# A nanobody against a ParB/Sulfiredoxin domain-containing protein

Our target is a ParB/Sulfiredoxin domain-containing protein from Pseudomonadota, possibly just one domain of it: MSKYAPVNIETDVDGLGSFREENQVWKVTSLIYHVKDQELEVFELPLCGINLATTVWESGDLKIKDFAKHWKRANDADLSYPVILDDDGFIMDGWHRVAKALFLGLSTIKAVRFDKTPACDYIKSD

Our starting binder is this nanobody: QVQLVESGGGSVQAGGSLRLSCAASGVISGIALMGWFRQAPGKQREFVAAIDVDSGSPYYADSVKGRFTITRDNAKNTMYLQMDSLKPEDTAVYYCNAVQYSESDPPRDYWGQGTQVTVSS

A model of the two together, with the target as the first chain:
């Protein structure tokens, strides 16, 4: 056994995941429920149509520990699960799957799109 | 590795009641959503009800709203479905489902083996 402990790269940024737009918050668990309840149709979304210049996980400089965490999540991502789009086509959940698909050189990714974006779960206020 | 064990299924006359239970065991940390689905012969599996483990907020399919109540006992890691005013169209195999957050993306689904509910006219 090594006499040195491994570095724990998991950070408590809340492991449940959520999508935010302004002060509105959707929990990923609620998005999964809505997809299941509405029986949304899966389609192939061209990766070239996704805005890849957007910032999604981190603001400011990316620390090495954060990169390692996101690398692990993307590497372990399961591409058989569709990314979830709001009614405007913006990705609400699945950016790690997008990252994996880009790394693998794929041209499309499985997606579902809400006809109407569900109501948010709560409003965040300061 | 989450194990889900359903119980409480059976036969009942229309207008009657049943209570289903689903006990979760194994590596249960990170379970974020638990729910019930049902499948009648010759039909697709359909959503019935779910409960957010953290907030306790319930969700119901339109066909069961007002008749079914989902609850959870956090201490026992057990979810319940109280089914009142049962109709023959509620006849199905009922499956427990759990969604667990993990290091992989997306969260993992786990399913129970199913319990039969039969509602006679």
């Amino acid at each position: 056994m090594s006499k040195y402990a491994p570095v724990n790269i998991e950070t408590d940024v809340d492991g449940l995941g959520s999508f935010r737009e302004e002060n509105q918050v959707w929990k990923v668990t609620s998005l999964i429920y809505h997809v299941k309840d509405q029986e949304l149709e899966v389609f192939e979304l061209p990766l070239c149509g996704i805005n890849l210049a957007t910032t999604v996980w981190e603001s400011g400089d990316l620390k090495i520990k954060d990169f390692a965490k996101h690398w692990k999540r993307a590497n372990d991502a399961d591409l058989s699960y569709p990314v979830i789009l709001d009614d405007d086509g913006f990705i609400m959940d699945g950016w790690h799957r997008v990252a994996k698909a880009l790394f693998l050189g794929l041209s499309t990714i499985k997606a579902v799109r809400f006809d109407k974006t569900p109501a948010c779960d709560y409003i965040k206020s300061d | 590795q989450v194990q889900l064990v359903e119980s409480g299924g059976g036969s009942v006359q229309a207008g009657g009641s049943l209570r289903l239970s689903c006990a979760a065991s194994g590596v249960i940390s990170g379970i974020a959503l638990m729910g019930w689905f049902r499948q009648a012969p010759g039909k697709q599996r359909e959503f019935v009800a779910a409960i957010d483990v953290d907030s306790g907020s319930p969700y119901y399919a339109d066909s069961v709203k007002g008749r079914f109540t989902i609850t959870r006992d956090n201490a026992k890691n057990t979810m319940y479905l109280q089914m009142d005013s049962l109709k023959p169209e509620d006849t199905a195999v009922y499956y427990c489902n759990a969604v667990q957050y993990s290091e992989s993306d997306p969260p993992r689904d786990y399913w129970g083996q199913g319990t039969q509910v039969t509602v006679s006219s």

Let's look at the site. The target offers a helical stretch from Val28 to Asp37, with Lys27 on a strand just before it. Arg73, Asp76, His96 and Arg97 are also helical, while Glu10, Leu16, Asp78, Tyr81 and Asp93 lie in loops.

Every structure and binding outcome here is a prediction from modelling, and none is measured. We number residues sequentially along each chain, without an antibody numbering scheme. Each mutant is made from the best design so far, beginning with a nanobody that the model cannot place reliably on the target.

## CDR3 and CDR1

We begin with Tyr101Val and Asp105His, both in the binder's CDR3. Without a reliable pose, neither old residue has a known partner. The predicted binding outcome, compared with the starting design, is a loss. The mutant has no dependable pose either, so contacts cannot explain the result, and we leave both changes behind.

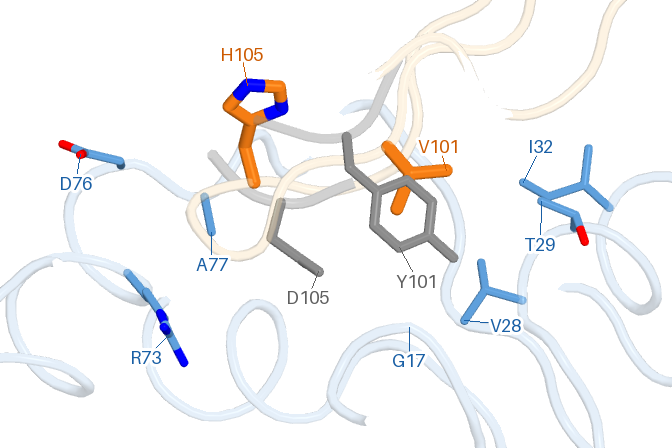
Tyr101Val and Asp105His near the target's Val28, Thr29, Arg73 and Asp76, with old side chains in gray, new ones in orange and target residues in blue. Here and below, any dashes link polar atoms that lie close in one sampled model; only those that persist from model to model count as bonds in the text.

Next is Pro106Arg, which replaces a rigid CDR3 residue, again with no known partner, with a long, positively charged one. Our calculations indicate that it disfavors complex formation. The placement stays uncertain, leaving no structural explanation, and we keep the starting design.

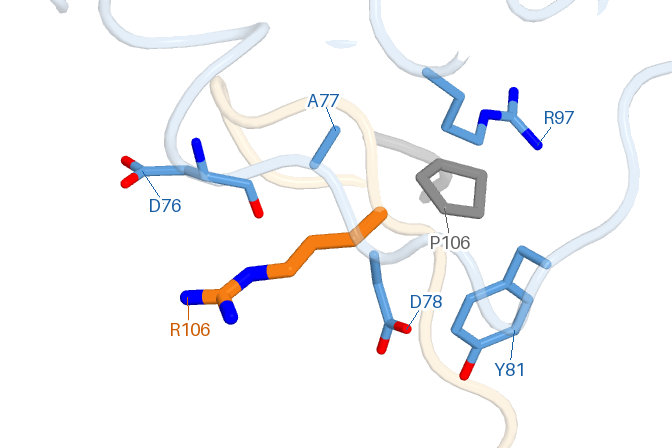
Pro106Arg near the target's Asp78, Tyr81 and Arg97.

Now we try aromatic rings, with Leu33Tyr in CDR1 and Pro106Phe in CDR3. Neither old residue can be assigned a contact. This pair is predicted to leave the binder holding the target less tightly. There is still no trustworthy pose, and we cannot say which change is responsible. Both are dropped.

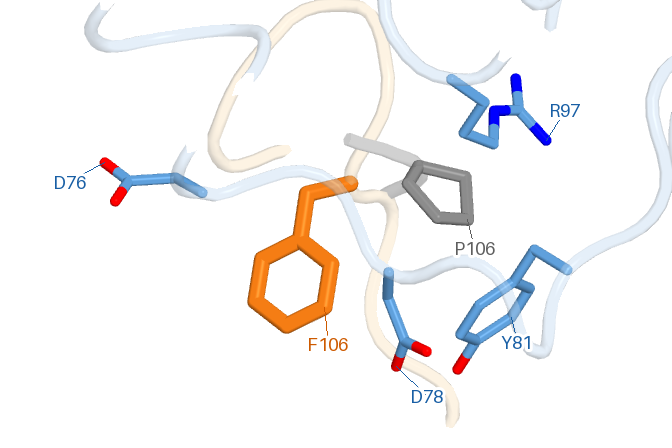
Pro106Phe near the target's Asp78, Tyr81 and Arg97.

Back at position 101, Tyr101Arg swaps the aromatic ring, whose partners are unknown, for a flexible, charged side chain. The predicted outcome against the starting design is a gain. We now have a credible pose, with the binder's Arg101 resting against the target's Leu16. Arginine's hydrocarbon stem can pack on a leucine while its tip stays in polar surroundings, which may be why it fits. This becomes the best design so far.

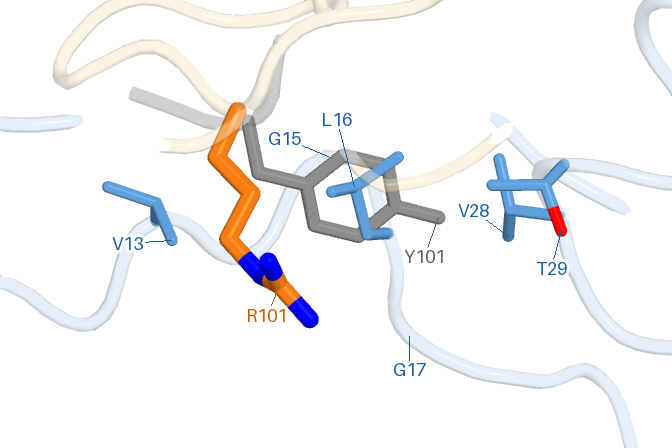
Tyr101Arg beside the target's Leu16, Gly17 and Val28.

## Around the target's Thr29 and Tyr33

Met34Trp enlarges a CDR1 residue that only grazes the target's Tyr33. Our calculations indicate that it strongly disfavors complex formation. The model can no longer settle on a pose. This position usually points into a nanobody's core, so tryptophan may disturb the fold that supports the loops. We keep methionine.

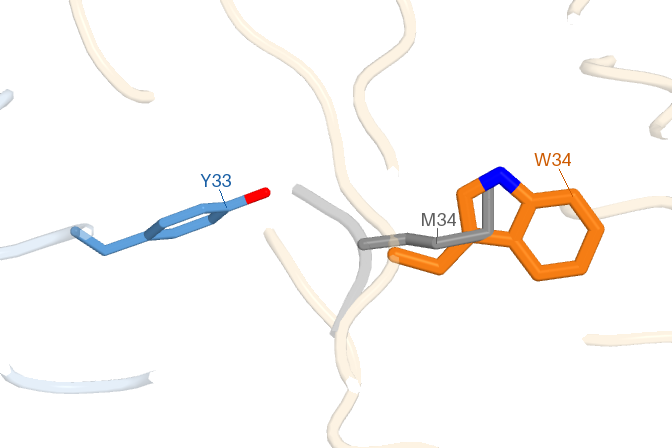
Met34Trp with the target's Tyr33.

The next mutant combines Ala32Asn in CDR1 with Asn97Trp at the base of CDR3. The binder's Ala32 lies against the target's Leu16, and its Asn97 packs on the target's Tyr33, hydrogen bonding to it through both side chain and backbone. The model expects this mutant to bind much less tightly. Again the pose is lost. Tryptophan may crowd the tyrosine, or asparagine may be too polar for its spot, but we cannot separate the two. Neither is kept.

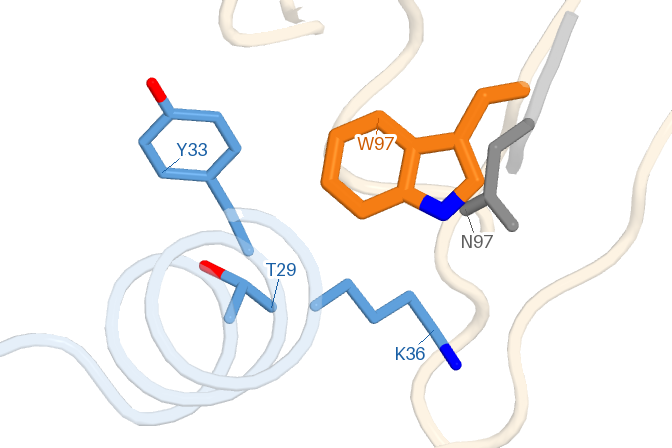
Asn97Trp among the target's Thr29, Tyr33 and Lys36.

## CDR2, CDR3 and their neighbors

Now we add negative charges, with Ser55Asp in CDR2 and Pro106Asp in CDR3. The binder's Ser55 has no lasting contact, while Pro106 leans on the target's Tyr81 and Arg97. Compared with the best design so far, the predicted outcome is a gain.

Asp55 forms a salt bridge with the target's Lys27. Asp106 forms one with the target's Arg97, hydrogen bonds to the backbone of Asp78, and packs on Ala77, Asp78 and Tyr81. The pose shifts, too. The binder's Leu33, Gly35 and Phe37 give up contacts with the target's Tyr33, while Leu33 reaches the target's Ile32 and the binder's Asp52 engages the target's Thr29. Charge pairing is a plausible explanation, though neither change can claim the credit alone. We carry both forward.

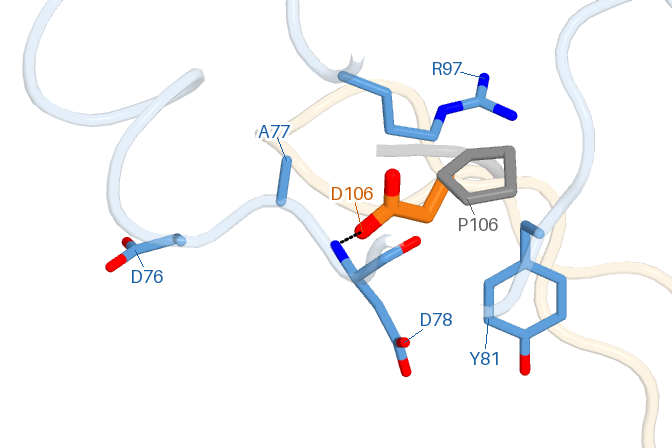
Pro106Asp among the target's Ala77, Asp78, Tyr81 and Arg97.

In this pose, the binder's Ala32 just brushes the target's Thr29, and Ala32Ile puts a larger, branched side chain there. Our calculations indicate that this favors complex formation. The isoleucine packs properly against that threonine, probably filling space that alanine left open. It joins the best design so far.

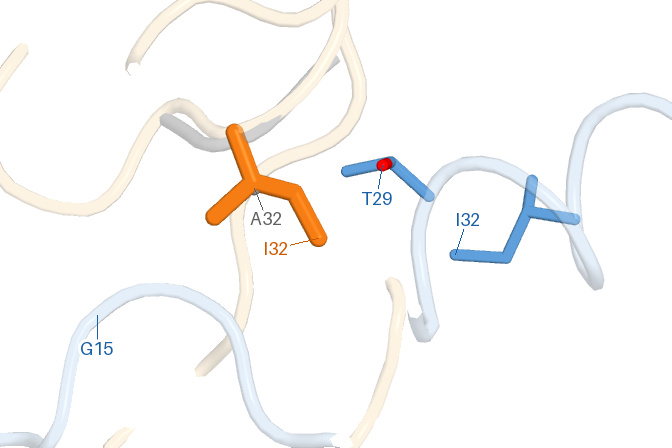
Ala32Ile near the target's Gly15, Thr29 and Ile32.

We return to CDR3 with Glu103Leu and Pro107Asn. The binder's Glu103 scarcely reaches the target's Arg73, and Pro107 sits against the target's Tyr81. Together, these changes are predicted to leave the binder holding on more tightly.

Leu103 packs on the target's Glu10, while Asn107 packs on the target's Ile32 and hydrogen bonds to Asp93. Elsewhere, the binder's Tyr59 gains a hydrogen bond to the backbone of the target's Ser30, its Arg101 regains packing on the target's Leu16, and its Ser104 leaves the target's Asp76. The new polar contact may help, as may freeing the loop from a proline. We keep both changes without knowing their shares.

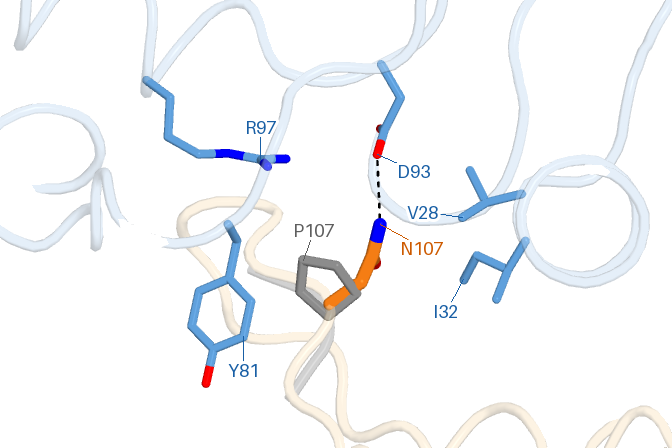
Pro107Asn among the target's Ile32, Tyr81, Asp93 and Arg97.

## The faces around the target's Lys27 and Asp93

Consider Tyr59His in CDR2 with Arg101Ile in CDR3. The binder's Tyr59 hydrogen bonds to the target's Lys27, Thr29 and Ser30 backbone, and packs along Thr29, Ser30 and Tyr33. Its Arg101 now packs on the target's Leu16 and Val28, hydrogen bonds to the Leu16 backbone and forms a salt bridge with Asp93. The predicted outcome, against the best design so far, is a large loss.

His59 retains only packing on the target's Tyr33, and Ile101 only packing on its Leu16. The binder's Phe47, Ser57 and Ser104 also lose contacts, although Ser104 picks up the target's Asp76. Packing alone apparently cannot replace the polar contacts, and we discard the pair.

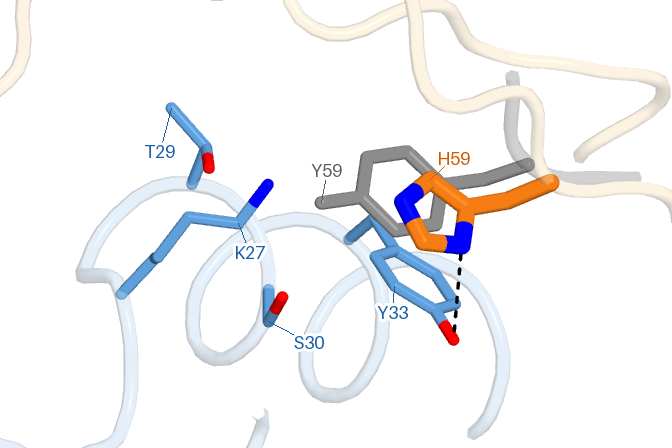
Tyr59His beside the target's Lys27, Thr29, Ser30 and Tyr33.

Asp52Tyr and Tyr59Ser both fall in CDR2. The binder's Asp52 makes a salt bridge with the target's Lys27 and both packs on and hydrogen bonds to Thr29, partners it shares with Tyr59. Our calculations indicate that this pair strongly disfavors complex formation.

Tyr52 packs on the target's Thr29 and Ser30, and Ser59 on its Tyr33, but their polar contacts are gone. The binder's Ser57 also lets go of the target's Lys27, and its Arg101 comes close to the like-charged Arg97 of the target. Dismantling the network around Lys27 is a likely cause. Neither change stays.

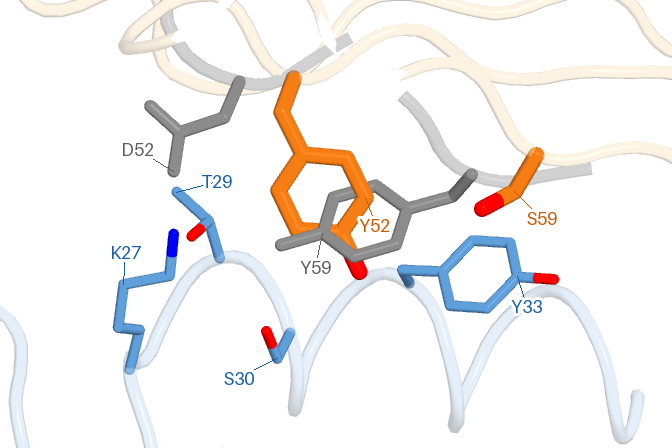
Asp52Tyr and Tyr59Ser facing the target's Lys27, Thr29, Ser30 and Tyr33.

Next come Arg101Gln and Ser104His in CDR3. The binder's Arg101 spans the target's Leu16, Val28 and Asp93, while its Ser104 packs on the target's Arg73 and Ala77 and hydrogen bonds to the Arg73 backbone. We expect from the model that this mutant binds far less tightly.

Gln101 only skims arginine's former partners, and His104 moves to the target's Asp76, packing there and bonding to its backbone. The binder's Asp106 loses its salt bridge to the target's Arg97. A shorter, neutral residue at 101 and a bulkier one at 104 may together unseat the loop, so we retain arginine and serine.

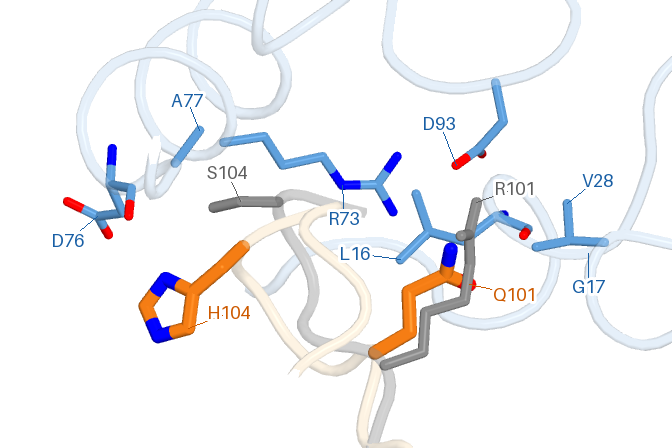
Arg101Gln and Ser104His near the target's Leu16, Val28, Arg73, Asp76 and Asp93.

Asp52Glu and Ser104Lys lengthen two side chains, the first contacting the target's Lys27 and Thr29, the second its Arg73 and Ala77. Relative to the best design so far, the predicted outcome is a heavy loss. No reliable pose remains. Glutamate may overshoot despite keeping the charge, or lysine may be repelled by the target's Arg73, but these are guesses. We set both aside.

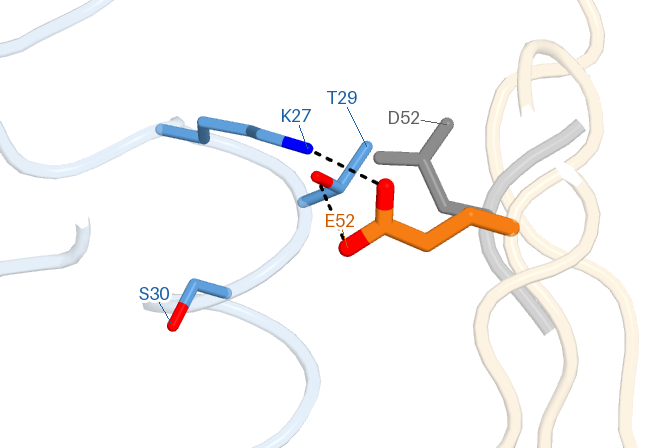
Asp52Glu near the target's Lys27, Thr29 and Ser30.

## Along CDR3

Asp106Gly removes the side chain that pairs with the target's Arg97 and nestles among Ala77, Asp78 and Tyr81. Our calculations indicate that this disfavors complex formation. Glycine keeps only a faint touch on the target's Tyr81. The binder's Asp105 loses its hydrogen bond to the target's His96, its Ser104 slides from the target's Arg73 to Asp76, and its Arg101 approaches the target's Arg97. This single change suggests that aspartate both supplies contacts and steadies the loop, so it stays.

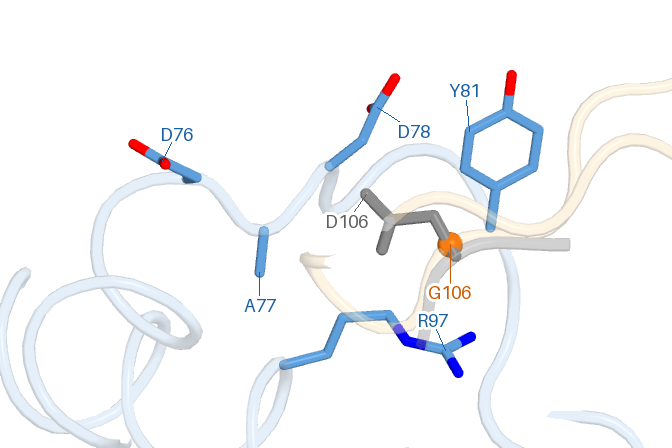
Asp106Gly among the target's Ala77, Asp78, Tyr81 and Arg97.

Arg101Leu and Asn107Asp alter residues that share the target's Asp93, through a salt bridge and a hydrogen bond respectively. The binder is predicted to hold the target much less tightly. The model cannot place this mutant with confidence. Removing a positive charge and adding a negative one beside an aspartate plausibly turns attraction into repulsion. We drop both changes.

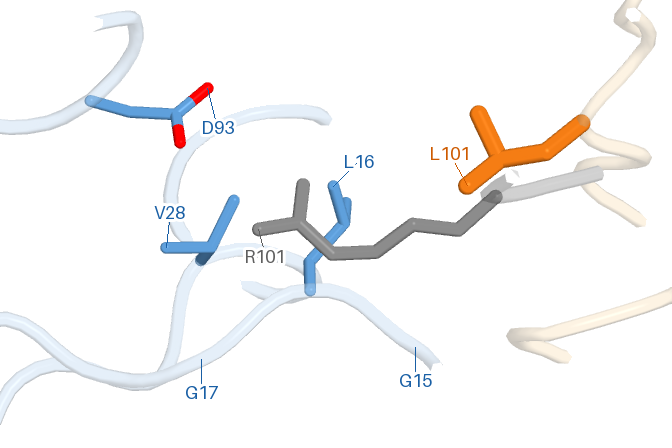
Arg101Leu near the target's Leu16, Val28 and Asp93.

Leu103Pro replaces the binder residue that packs on the target's Glu10. The predicted outcome, against the best design so far, is a wash. Proline gives up that packing and just grazes the target's Arg73, suggesting that the leucine contact contributes little. With no clear gain, we keep leucine.

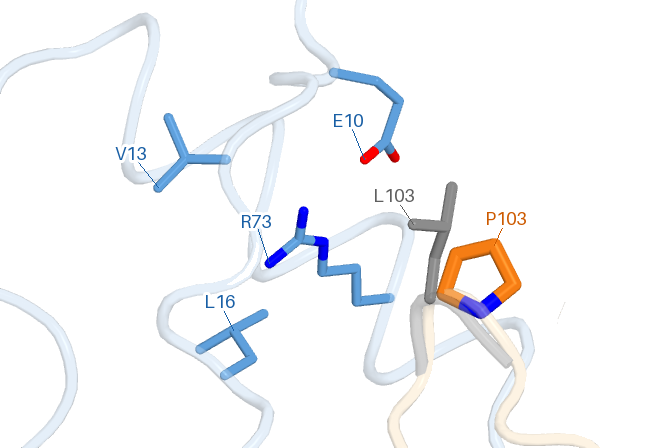
Leu103Pro near the target's Glu10 and Arg73.

## The whole interface

The best design overall carries Ala32Ile, Ser55Asp, Tyr101Arg, Glu103Leu, Pro106Asp and Pro107Asn. It has a confidently modelled interface and is predicted to bind far better than the starting nanobody.

Its sequence is: QVQLVESGGGSVQAGGSLRLSCAASGVISGIILMGWFRQAPGKQREFVAAIDVDDGSPYYADSVKGRFTITRDNAKNTMYLQMDSLKPEDTAVYYCNAVQRSLSDDNRDYWGQGTQVTVSS

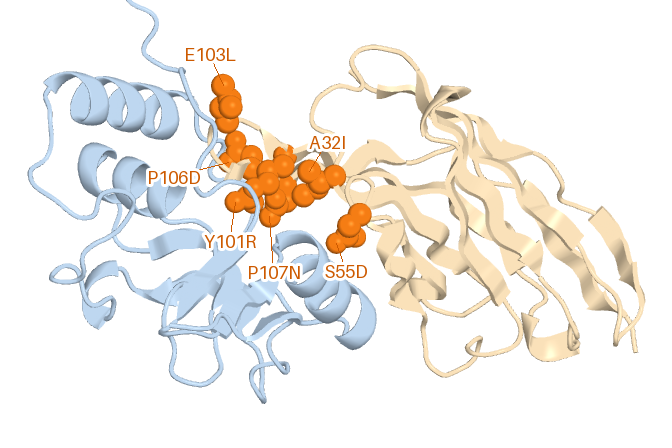
The final complex, with the target in pale blue, the binder in pale orange and the side chains that differ from the start as orange spheres.

So what does this target want? The predictions favor a CDR2 that surrounds the target's Lys27 and Thr29 with short acids and hydroxyl groups: the binder's Asp52, Asp55, Ser57 and Tyr59. In CDR3, they favor arginine at 101, reaching from the target's Leu16 to Asp93, and aspartate at 106, facing the target's Arg97. Single changes support those two directly. A small serine at 104 and a neutral asparagine at 107 also seem to suit, though that evidence comes from paired changes, while position 103 accepts leucine or proline.

Along the target's helix, the predictions favor nonpolar packing, notably isoleucine at binder position 32 against the target's Thr29. The binder's Leu33, Val99 and framework Phe37 and Phe47 extend that surface in the model.

They argue against tryptophan at binder position 34 and glycine at 106. More tentatively, they discourage neutral replacements for Arg101, longer side chains at 52 and 104, smaller ones at 59, and a negative charge beside the target's Asp93.